A tryptophan in the amino-terminal helical region of the E3 ubiquitin-protein ligase RNF181, from Endopterygota, is the landmark of the site addressed here by a 64-residue helical minibinder. Target and binder are modelled together, so every structure and binding outcome below is a prediction rather than a measurement.

Target sequence: MADYFSEMGWRELADELNSLNGEKLPPPASKASVEALIDEKITQDGHQCPVCLKDFLTGDVVKIMPCKHKFHPECLLPWLSKTNSCPLCRYELPTDDEDYEAWKKEKKRAKERETDIENLHNSMFS

Starting binder sequence: RAREIFERHKRNAPRASAREMMLIVMRHMEVNKVSRRMGREFFRLMKEYVREVKARQAAAAHHN

Backbone model:
């Protein structure tokens, strides 16, 4: 399958996207976070895997992301080997990439400082 | 058809980057074992989308 995609130029297109600002894939989810995903046996009709766009069948065992979105294991697990987010809503799982996790932590602290400044400002003028 | 499927993925994940959209489409093709002809159509659609993303980023750079 990878050779097939290479022949059609998918790799070159991916390289092109990776060079664009904001288009690189984040690192894959950690093995531990993937192993911690909840399995659910489907008991009702009416829902669809967002990756393959096929209906879940009664009796299917699916993976549930913490955001509660559900996927076939064969659809979700390869996705999480390439990046760390829910294919639908971009909810992120922990990764083993220390630099990426440090970056996320600093981004969160910067946002918290920004919120604290806004709260102080609002309390001074309310 | 391929365009309908591609557009469905765009609607389902409107906040996905183009690179993430590519991964969704590639995963879809692998799991559904799409024909070589269908795969070429997905590739053409993805190229068109990348061109659109590049145009949008170029426009945003001018806006400041």
């Amino acid at each position: 399958m990878a050779d097939y995609f290479s022949e059609m130029g998918w790799r070159e297109l991916a390289d092109e996207l990776n060079s664009l600002n904001g288009e690189k894939l984040p690192p894959p989810a950690s093995k531990a976070s993937v192993e911690a995903l909840i399995d659910e046996k489907i008991t009702q009709d009416g829902h669809q895997c967002p990756v393959c766009l096929k209906d879940f069948l009664t009796g299917d065992v699916v993976k549930i992301m913490p955001c509660k979105h559900k996927f076939h294991p064969e659809c979700l697990l390869p996705w999480l080997s390439k990046t760390n987010s829910c294919p639908l809503c971009r909810y992120e799982l922990p990764t083993d990439d220390e630099d990426y996790e440090a970056w996320k932590k600093e981004k969160k602290r910067a946002k918290e400082r920004e919120t604290d400044i806004e709260n102080l400002h609002n309390s001074m003028f309310s | 058809r391929a365009r309908e499927i591609f557009e469905r993925h765009k609607r389902n994940a409107p906040r996905a980057s183009a690179r993430e959209m590519m991964l969704i489409v590639m995963r879809h093709m692998e799991v559904n074992k799409v024909s070589r002809r269908m795969g070429r159509e997905f590739f053409r659609l993805m190229k068109e989308y990348v061109r659109e993303v590049k145009a949008r980023q170029a426009a945003a750079a001018h806006h400041n």

That tryptophan, target W10, forms a nonpolar surface with F5, M8, L13 and L17, which binder helices 2 and 3 cover. Helix 2 also reaches target P78 and W79 and, together with helix 1, the target loop spanning V51 to L53. Each round edits the best design so far, called the parent, and is compared with it.

Round 1 combines E30F and F42R. Binder E30 in helix 2 rests against target M1, and F42 in helix 3 against target W10. The pair is predicted to weaken binding greatly and is dropped. The variant cannot be placed reliably on the target, so its contacts are unknown. A charge beside the tryptophan may be costly, but neither edit is tested alone.

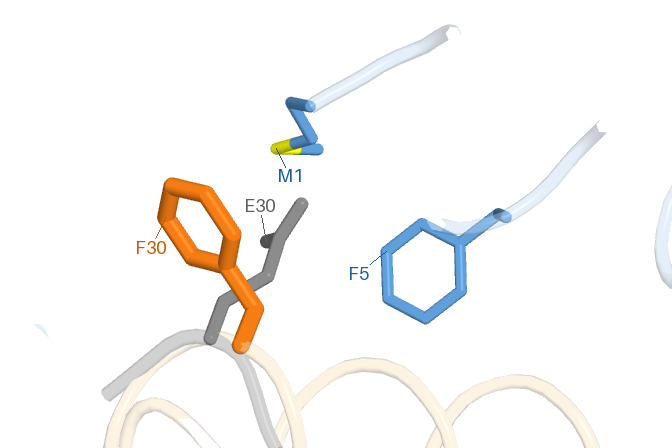
E30F near target M1 and F5, with the old side chain in gray, the new one in orange and target residues in blue. In every panel, a dashed line is a polar contact in that particular model; some don't hold up in repeat predictions, and the text doesn't count them.

Round 2 makes R27E in helix 2, where the arginine lies against target V51 and P78. The edit is expected to enhance affinity, and the variant becomes the parent. Glutamate keeps the P78 contact and forms a salt bridge with target K82. Replacing a positive charge near that lysine probably helps, even though binder E20 loses contact with target W79.

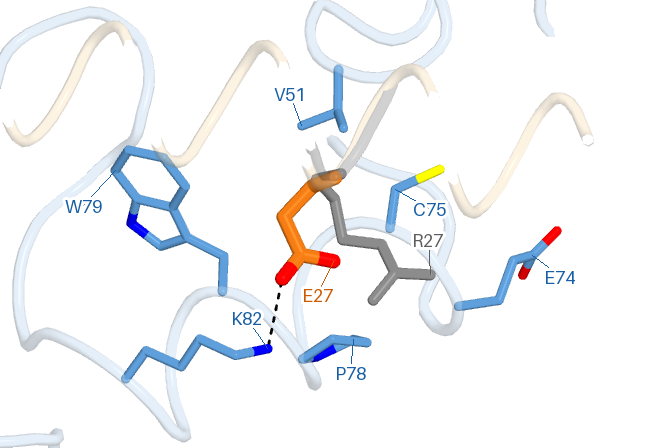
R27E with target V51, E74, C75, P78, W79 and K82.

Round 3 pairs H9Y with Q57R. Binder H9 in helix 1 contacts target V51 and L53, while Q57 in helix 3 only grazes target L20, N21 and E23. Predicted binding is essentially unchanged, and the parent stays. Tyrosine adds a hydrogen bond to the V51 backbone; arginine touches L20, bonds to the N21 backbone and pairs with E23. These gains may be offset as binder E27 and H28 lose contacts.

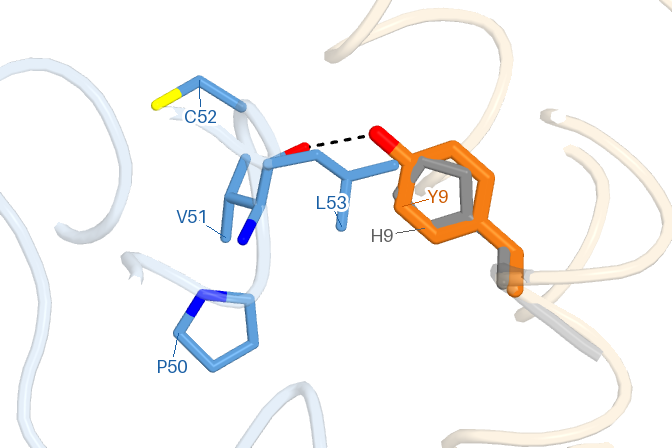
H9Y beside target P50, V51, C52 and L53.

In round 4, N32D replaces a helix 2 asparagine that hydrogen-bonds to target K54 and the backbone of target C52. A large reduction in affinity is expected, and the edit is discarded. No dependable bound arrangement emerges. Aspartate has nearly the same shape but cannot donate a hydrogen bond, so the likely problem is a negative charge facing a backbone carbonyl.

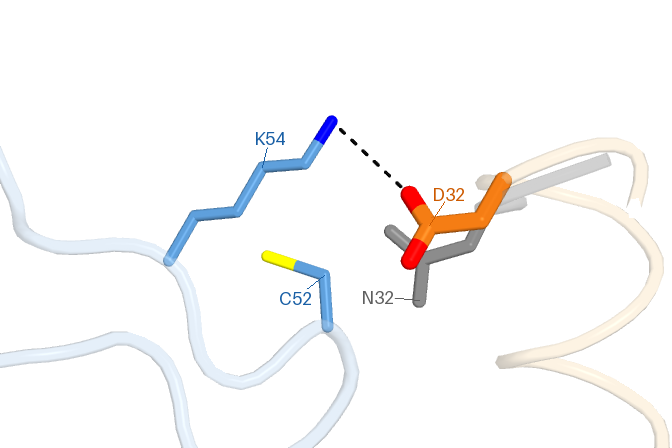
N32D next to target C52 and K54.

Round 5 brings together H9Y and E27I. Binder H9 touches target V51 and L53, and E27 touches target P78 and pairs with K82. The combination is predicted to strengthen binding, and both edits are carried forward. Tyrosine again bonds to the V51 backbone, while isoleucine fits against V51, P78 and W79. Binder E20 regains target W79 and V31 reaches target E74, although H28 loses contacts. Covering this nonpolar patch may be worth more than the salt bridge, but the isoleucine's contribution is not isolated.

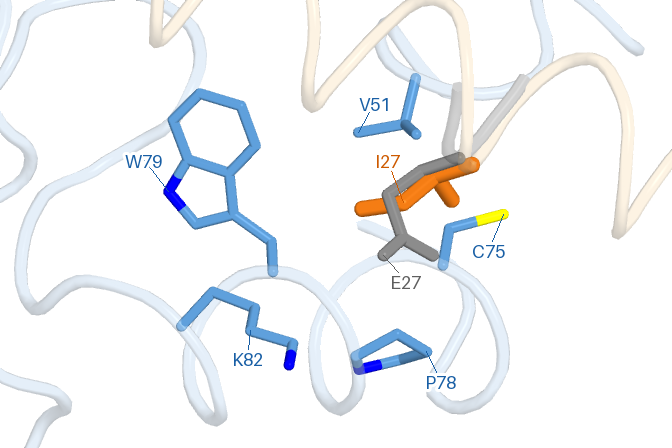
E27I among target V51, C75, P78, W79 and K82.

Round 6 introduces S35D in the loop between helices 2 and 3, where serine has no lasting contact with the target. Expected affinity stays about level, and the edit is not kept. Aspartate also remains clear of the target, which probably explains why its charge is tolerated.

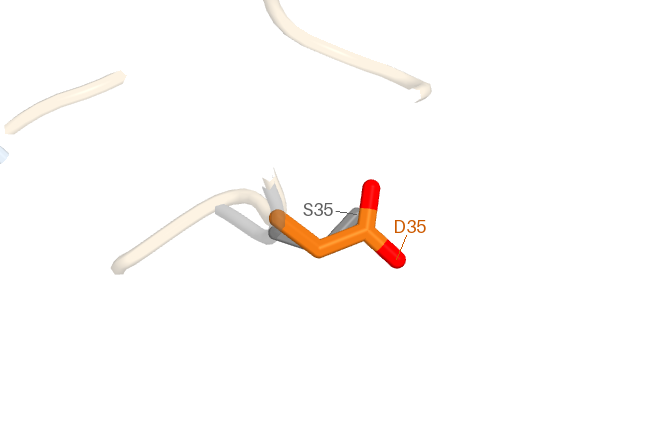
S35D, with no target residue close enough to be drawn.

Round 7 tests R19H early in helix 2. The arginine lies along target L17, E23 and L25, and its backbone bonds to E23. No appreciable change in binding is predicted, so the parent stands. Histidine keeps both leucine contacts and the backbone bond, and adds hydrogen bonds to target N18 and the E23 backbone, while binder A18 loses target L17. The arginine's charge appears dispensable.

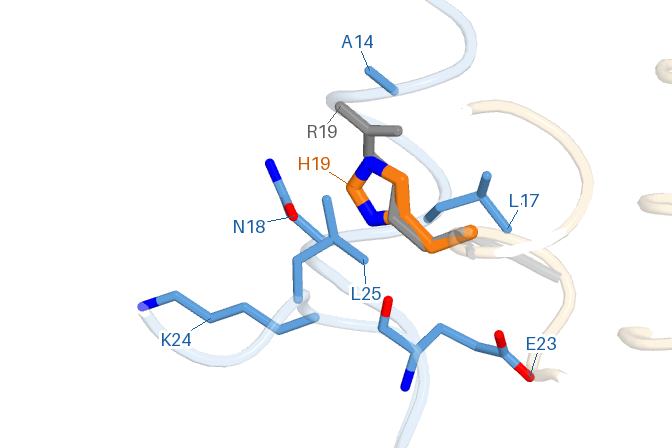
R19H with target A14, L17, N18, E23, K24 and L25.

The edit in round 8 is M46Y, at a helix 3 methionine that sits against target W10 and L13. It is expected to reduce affinity and is set aside. Tyrosine touches the same residues, but binder M22 loses target L17 and the hydrogen bonds of binder R19 rearrange. A rigid ring may fit this space less well than a flexible methionine.

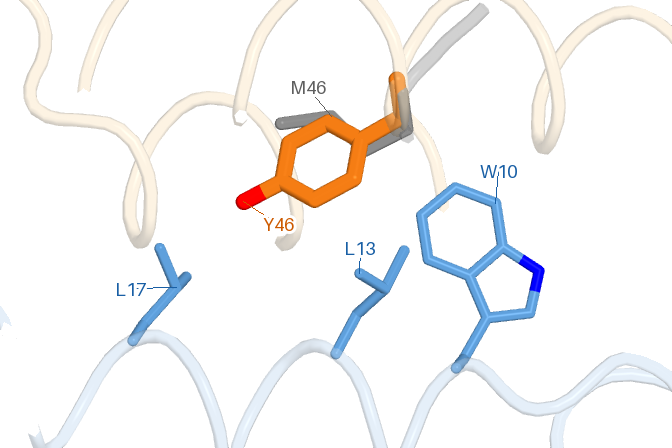
M46Y beside target W10, L13 and L17.

Round 9 combines Y9H and G39A. Binder Y9 contacts target V51 and L53 and bonds to the V51 backbone; G39 in helix 3 scarcely reaches target M8 and W10. The variant is predicted to bind about as well as the parent and is not adopted. Histidine reproduces the tyrosine's interactions, alanine meets target Y4 and M8, and binder H28 bonds to the V51 and C52 backbones. Either ring seems serviceable at position 9, which points indirectly to E27I as the main contributor in round 5.

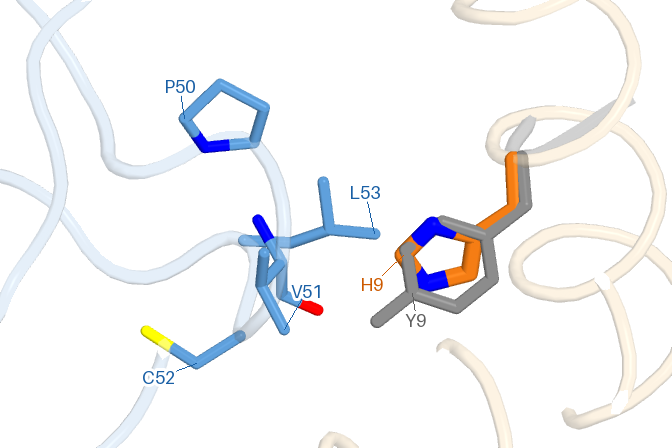
Y9H next to target P50, V51, C52 and L53.

Round 10 makes F42G in helix 3, where the phenylalanine only brushes target W10 in this parent. Binding is predicted to weaken, and F42 is retained. Glycine is likewise marginal to W10, so the contacts do not explain the result. Removing the ring may loosen the binder's own core, and glycine tends to destabilize helices.

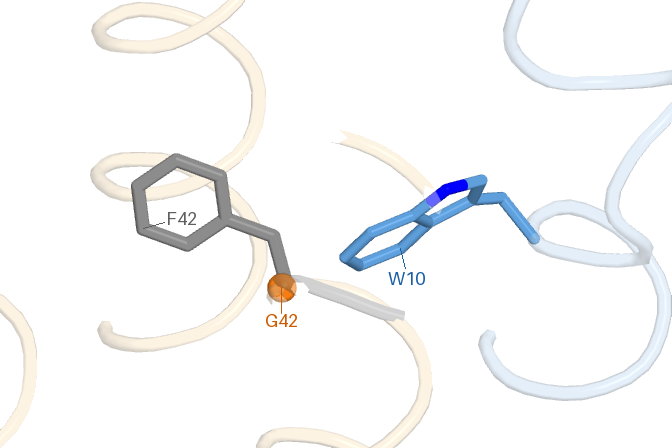
F42G near target W10.

Round 11 pairs A16V with K47W. Binder A16, in the loop before helix 2, is at the fringe of target R90, and K47 in helix 3 leans on target L13. Together the edits are expected to reduce affinity, and neither is kept. Valine only skims target P87 and R90, while tryptophan spreads over target E12, L13 and E16. Binder N32 loses its bond to target K54, and A18 loses target L17. Trading a lysine for a bulky ring between glutamates may be unfavorable, though either edit could be responsible.

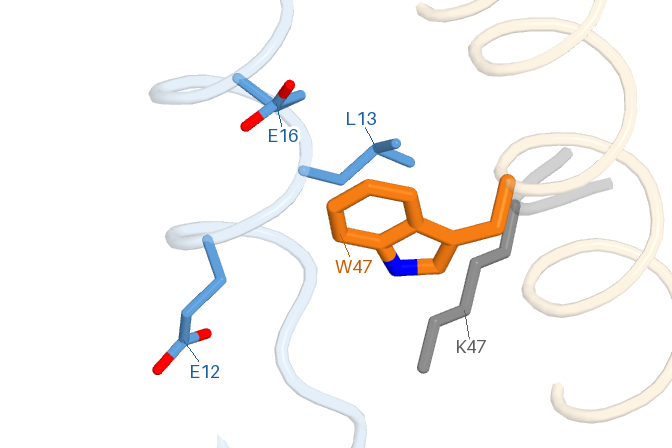
K47W with target E12, L13 and E16.

In round 12, R8L replaces a helix 1 arginine that hydrogen-bonds to target Q48 and touches target L53. The predicted effect on binding is negligible, and the parent is unchanged. Leucine keeps only the L53 contact, suggesting that the Q48 bond contributes little.

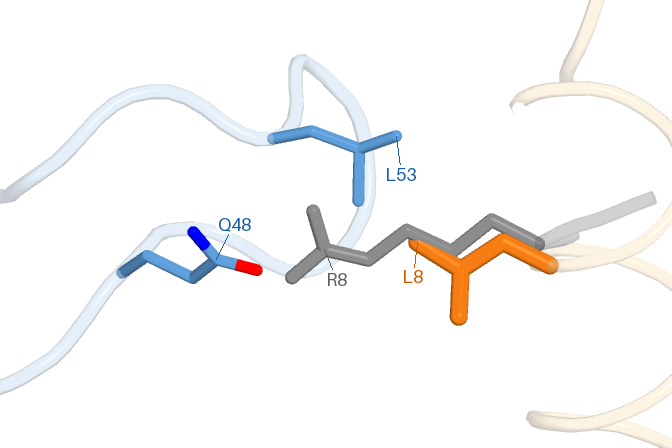
R8L beside target Q48 and L53.

Round 13 edits both helix 1 neighbors, with R8H and Y9E. Binder R8 engages target Q48 and L53, and Y9 engages target V51 and L53. The pair is predicted to weaken binding severely and is discarded. Both new residues touch only L53, and binder N32 loses its bond to the target C52 backbone. Since losing the Q48 bond is tolerated in round 12, glutamate beside the nonpolar V51 and L53 is the likelier cause, although it is not tested alone.

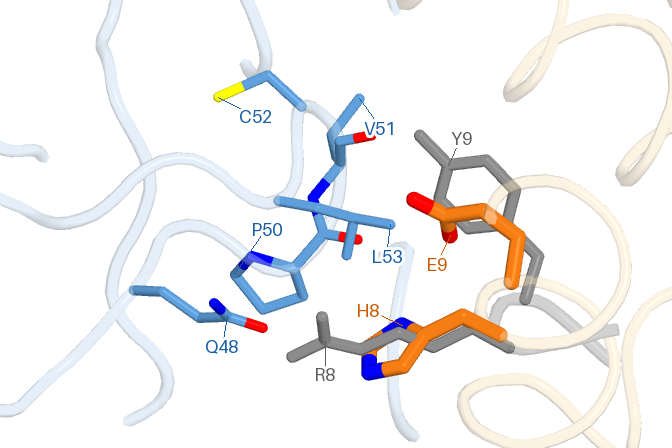
Y9E and R8H with target Q48, P50, V51, C52 and L53.

Round 14 combines A16L and M21I. Binder A16 hardly reaches target R90, and M21 in helix 2 makes no consistent target contact. Affinity is expected to be enhanced, and this variant becomes the parent. Leucine extends to target W79, P87 and R90, while binder A13 gains target L88 and F42 settles against target W10. Leucine plausibly fills a space that alanine and valine are too short to reach. Isoleucine stays off the interface, but could contribute through the binder's fold.

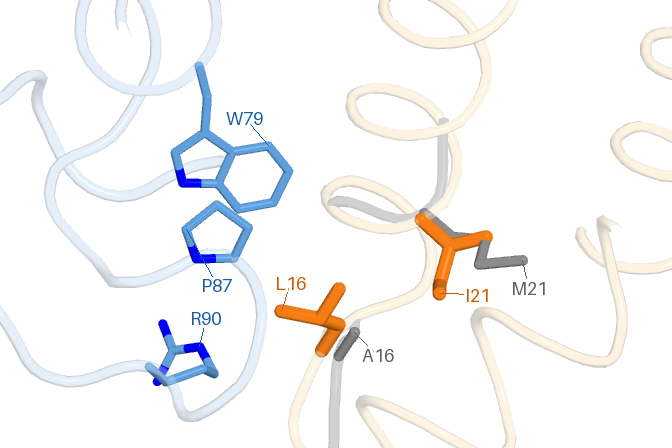
A16L and M21I, shown with target W79, P87 and R90.

Round 15 tests V31W in helix 2, where valine contacts target E74 and C75. A large weakening of binding is predicted, so valine stays. Tryptophan keeps both contacts and adds target C52, so the contacts alone do not account for the loss. The ring may be too large for the space beside these cysteines.

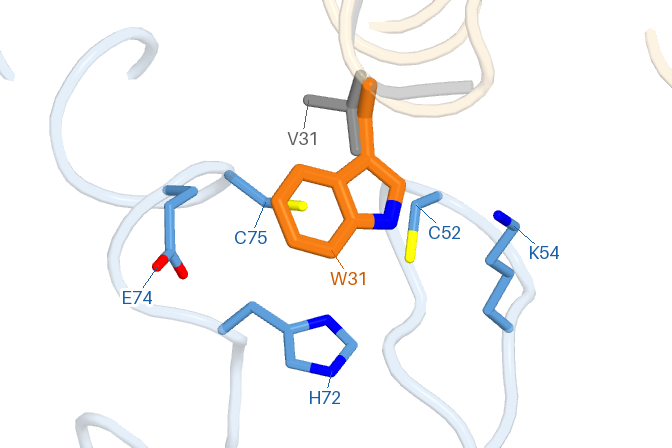
V31W among target C52, K54, H72, E74 and C75.

Round 16 pairs I27L with M46R. Binder I27 lies against target V51, P78 and W79, and M46 against target W10 and L13. The edits are expected to reduce affinity sharply and are dropped. The modelled complex is too uncertain to assign contacts. Burying a charge at position 46 seems more disruptive than exchanging isoleucine for leucine, but the effects cannot be separated.

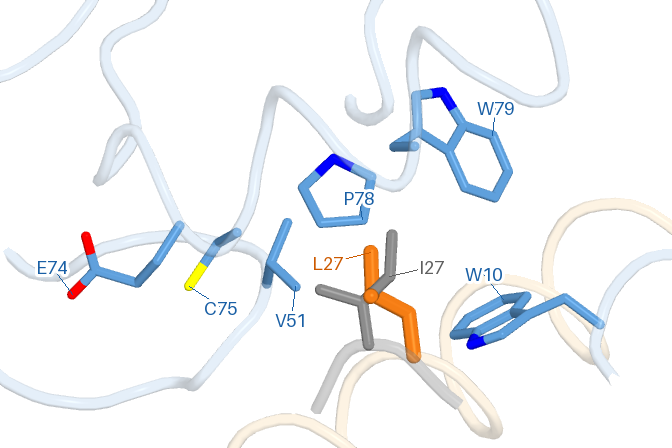
I27L with target W10, V51, E74, C75, P78 and W79.

Round 17 makes I24V and M46L. Binder I24 in helix 2 touches target V51 and W79, and M46 touches target W10 and L13. These conservative edits are predicted to weaken binding, and the parent is kept. Valine retains both partners, but leucine loses L13, and binder F42 and A18 lose target W10 and L17, respectively. Methionine's reach may matter, though the smaller valine could share the cost.

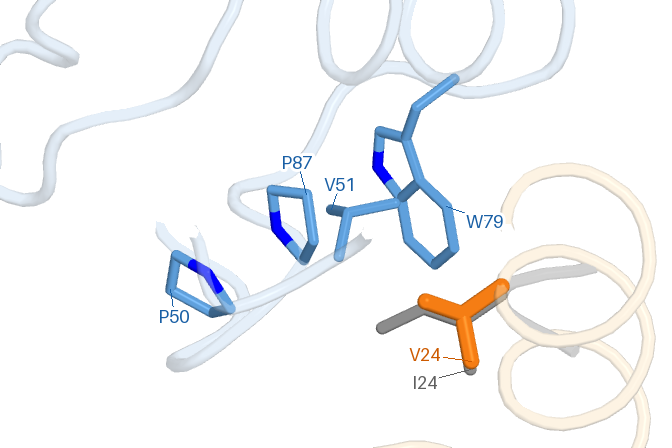
I24V beside target P50, V51, W79 and P87.

Round 18 combines A18L and N32E in helix 2. Binder A18 contacts target L17 and bonds through its backbone to target E23; N32 bonds to target K54 and the C52 backbone. Affinity is expected to fall steeply, and neither edit is adopted. Leucine adds contact with E23, and glutamate forms a salt bridge with K54 but loses the C52 bond. Binder L16 also loses target P87. The result echoes N32D and suggests that a salt bridge cannot replace the backbone bond, although A18L may contribute.

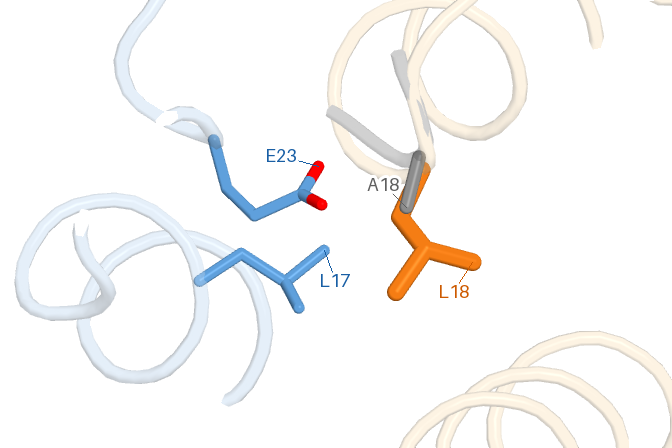
A18L next to target L17 and E23.

The best design overall comes from round 14 and differs from the start by H9Y, A16L, M21I and R27I. Its interface is modelled with confidence, and it is predicted to bind far more strongly than the starting design.

Final binder sequence: RAREIFERYKRNAPRLSAREIMLIVMIHMEVNKVSRRMGREFFRLMKEYVREVKARQAAAAHHN

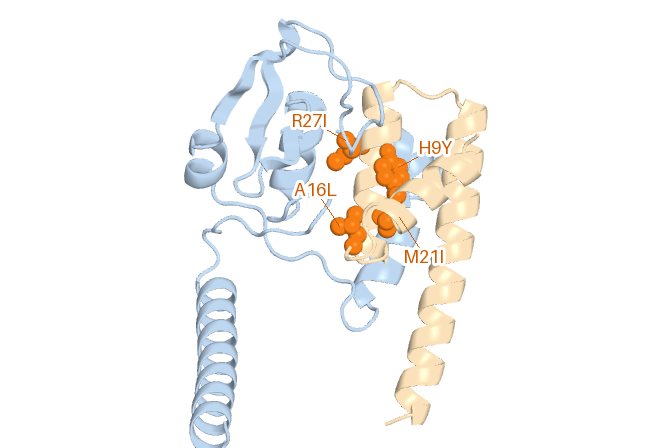
The whole final complex, with the target in pale blue, the binder in pale orange and side chains that differ from the start as orange spheres.

For this target, the predictions favor well-fitted nonpolar side chains over two surfaces. The surface around target W10 and L13 is covered by binder M22, M26, M29, F42, F43, M46 and V50, with methionine preferred at 46 and phenylalanine over glycine at 42. The surface around target W79, extending to V51, P78 and P87, is met by binder L16, L23, I24 and I27. The favored designs place leucine at 16 and isoleucine at 27, where glutamate also outperforms arginine.

Along the target V51 to K54 loop, the predictions favor tyrosine or histidine at binder position 9, a compact valine at 31, and an asparagine at 32 that bonds to the C52 backbone. Salt bridges from binder E20 to target R90 and from binder K54 to target E16 are present but untested, and positions 8, 19 and 35 tolerate the substitutions tried. They disfavor an acid at 32, a large ring at 31 or 46 and, on the weaker evidence of paired edits, an acid at 9, arginine at 42 or 46, and tryptophan at 47. Extra contacts alone do not reliably strengthen predicted binding.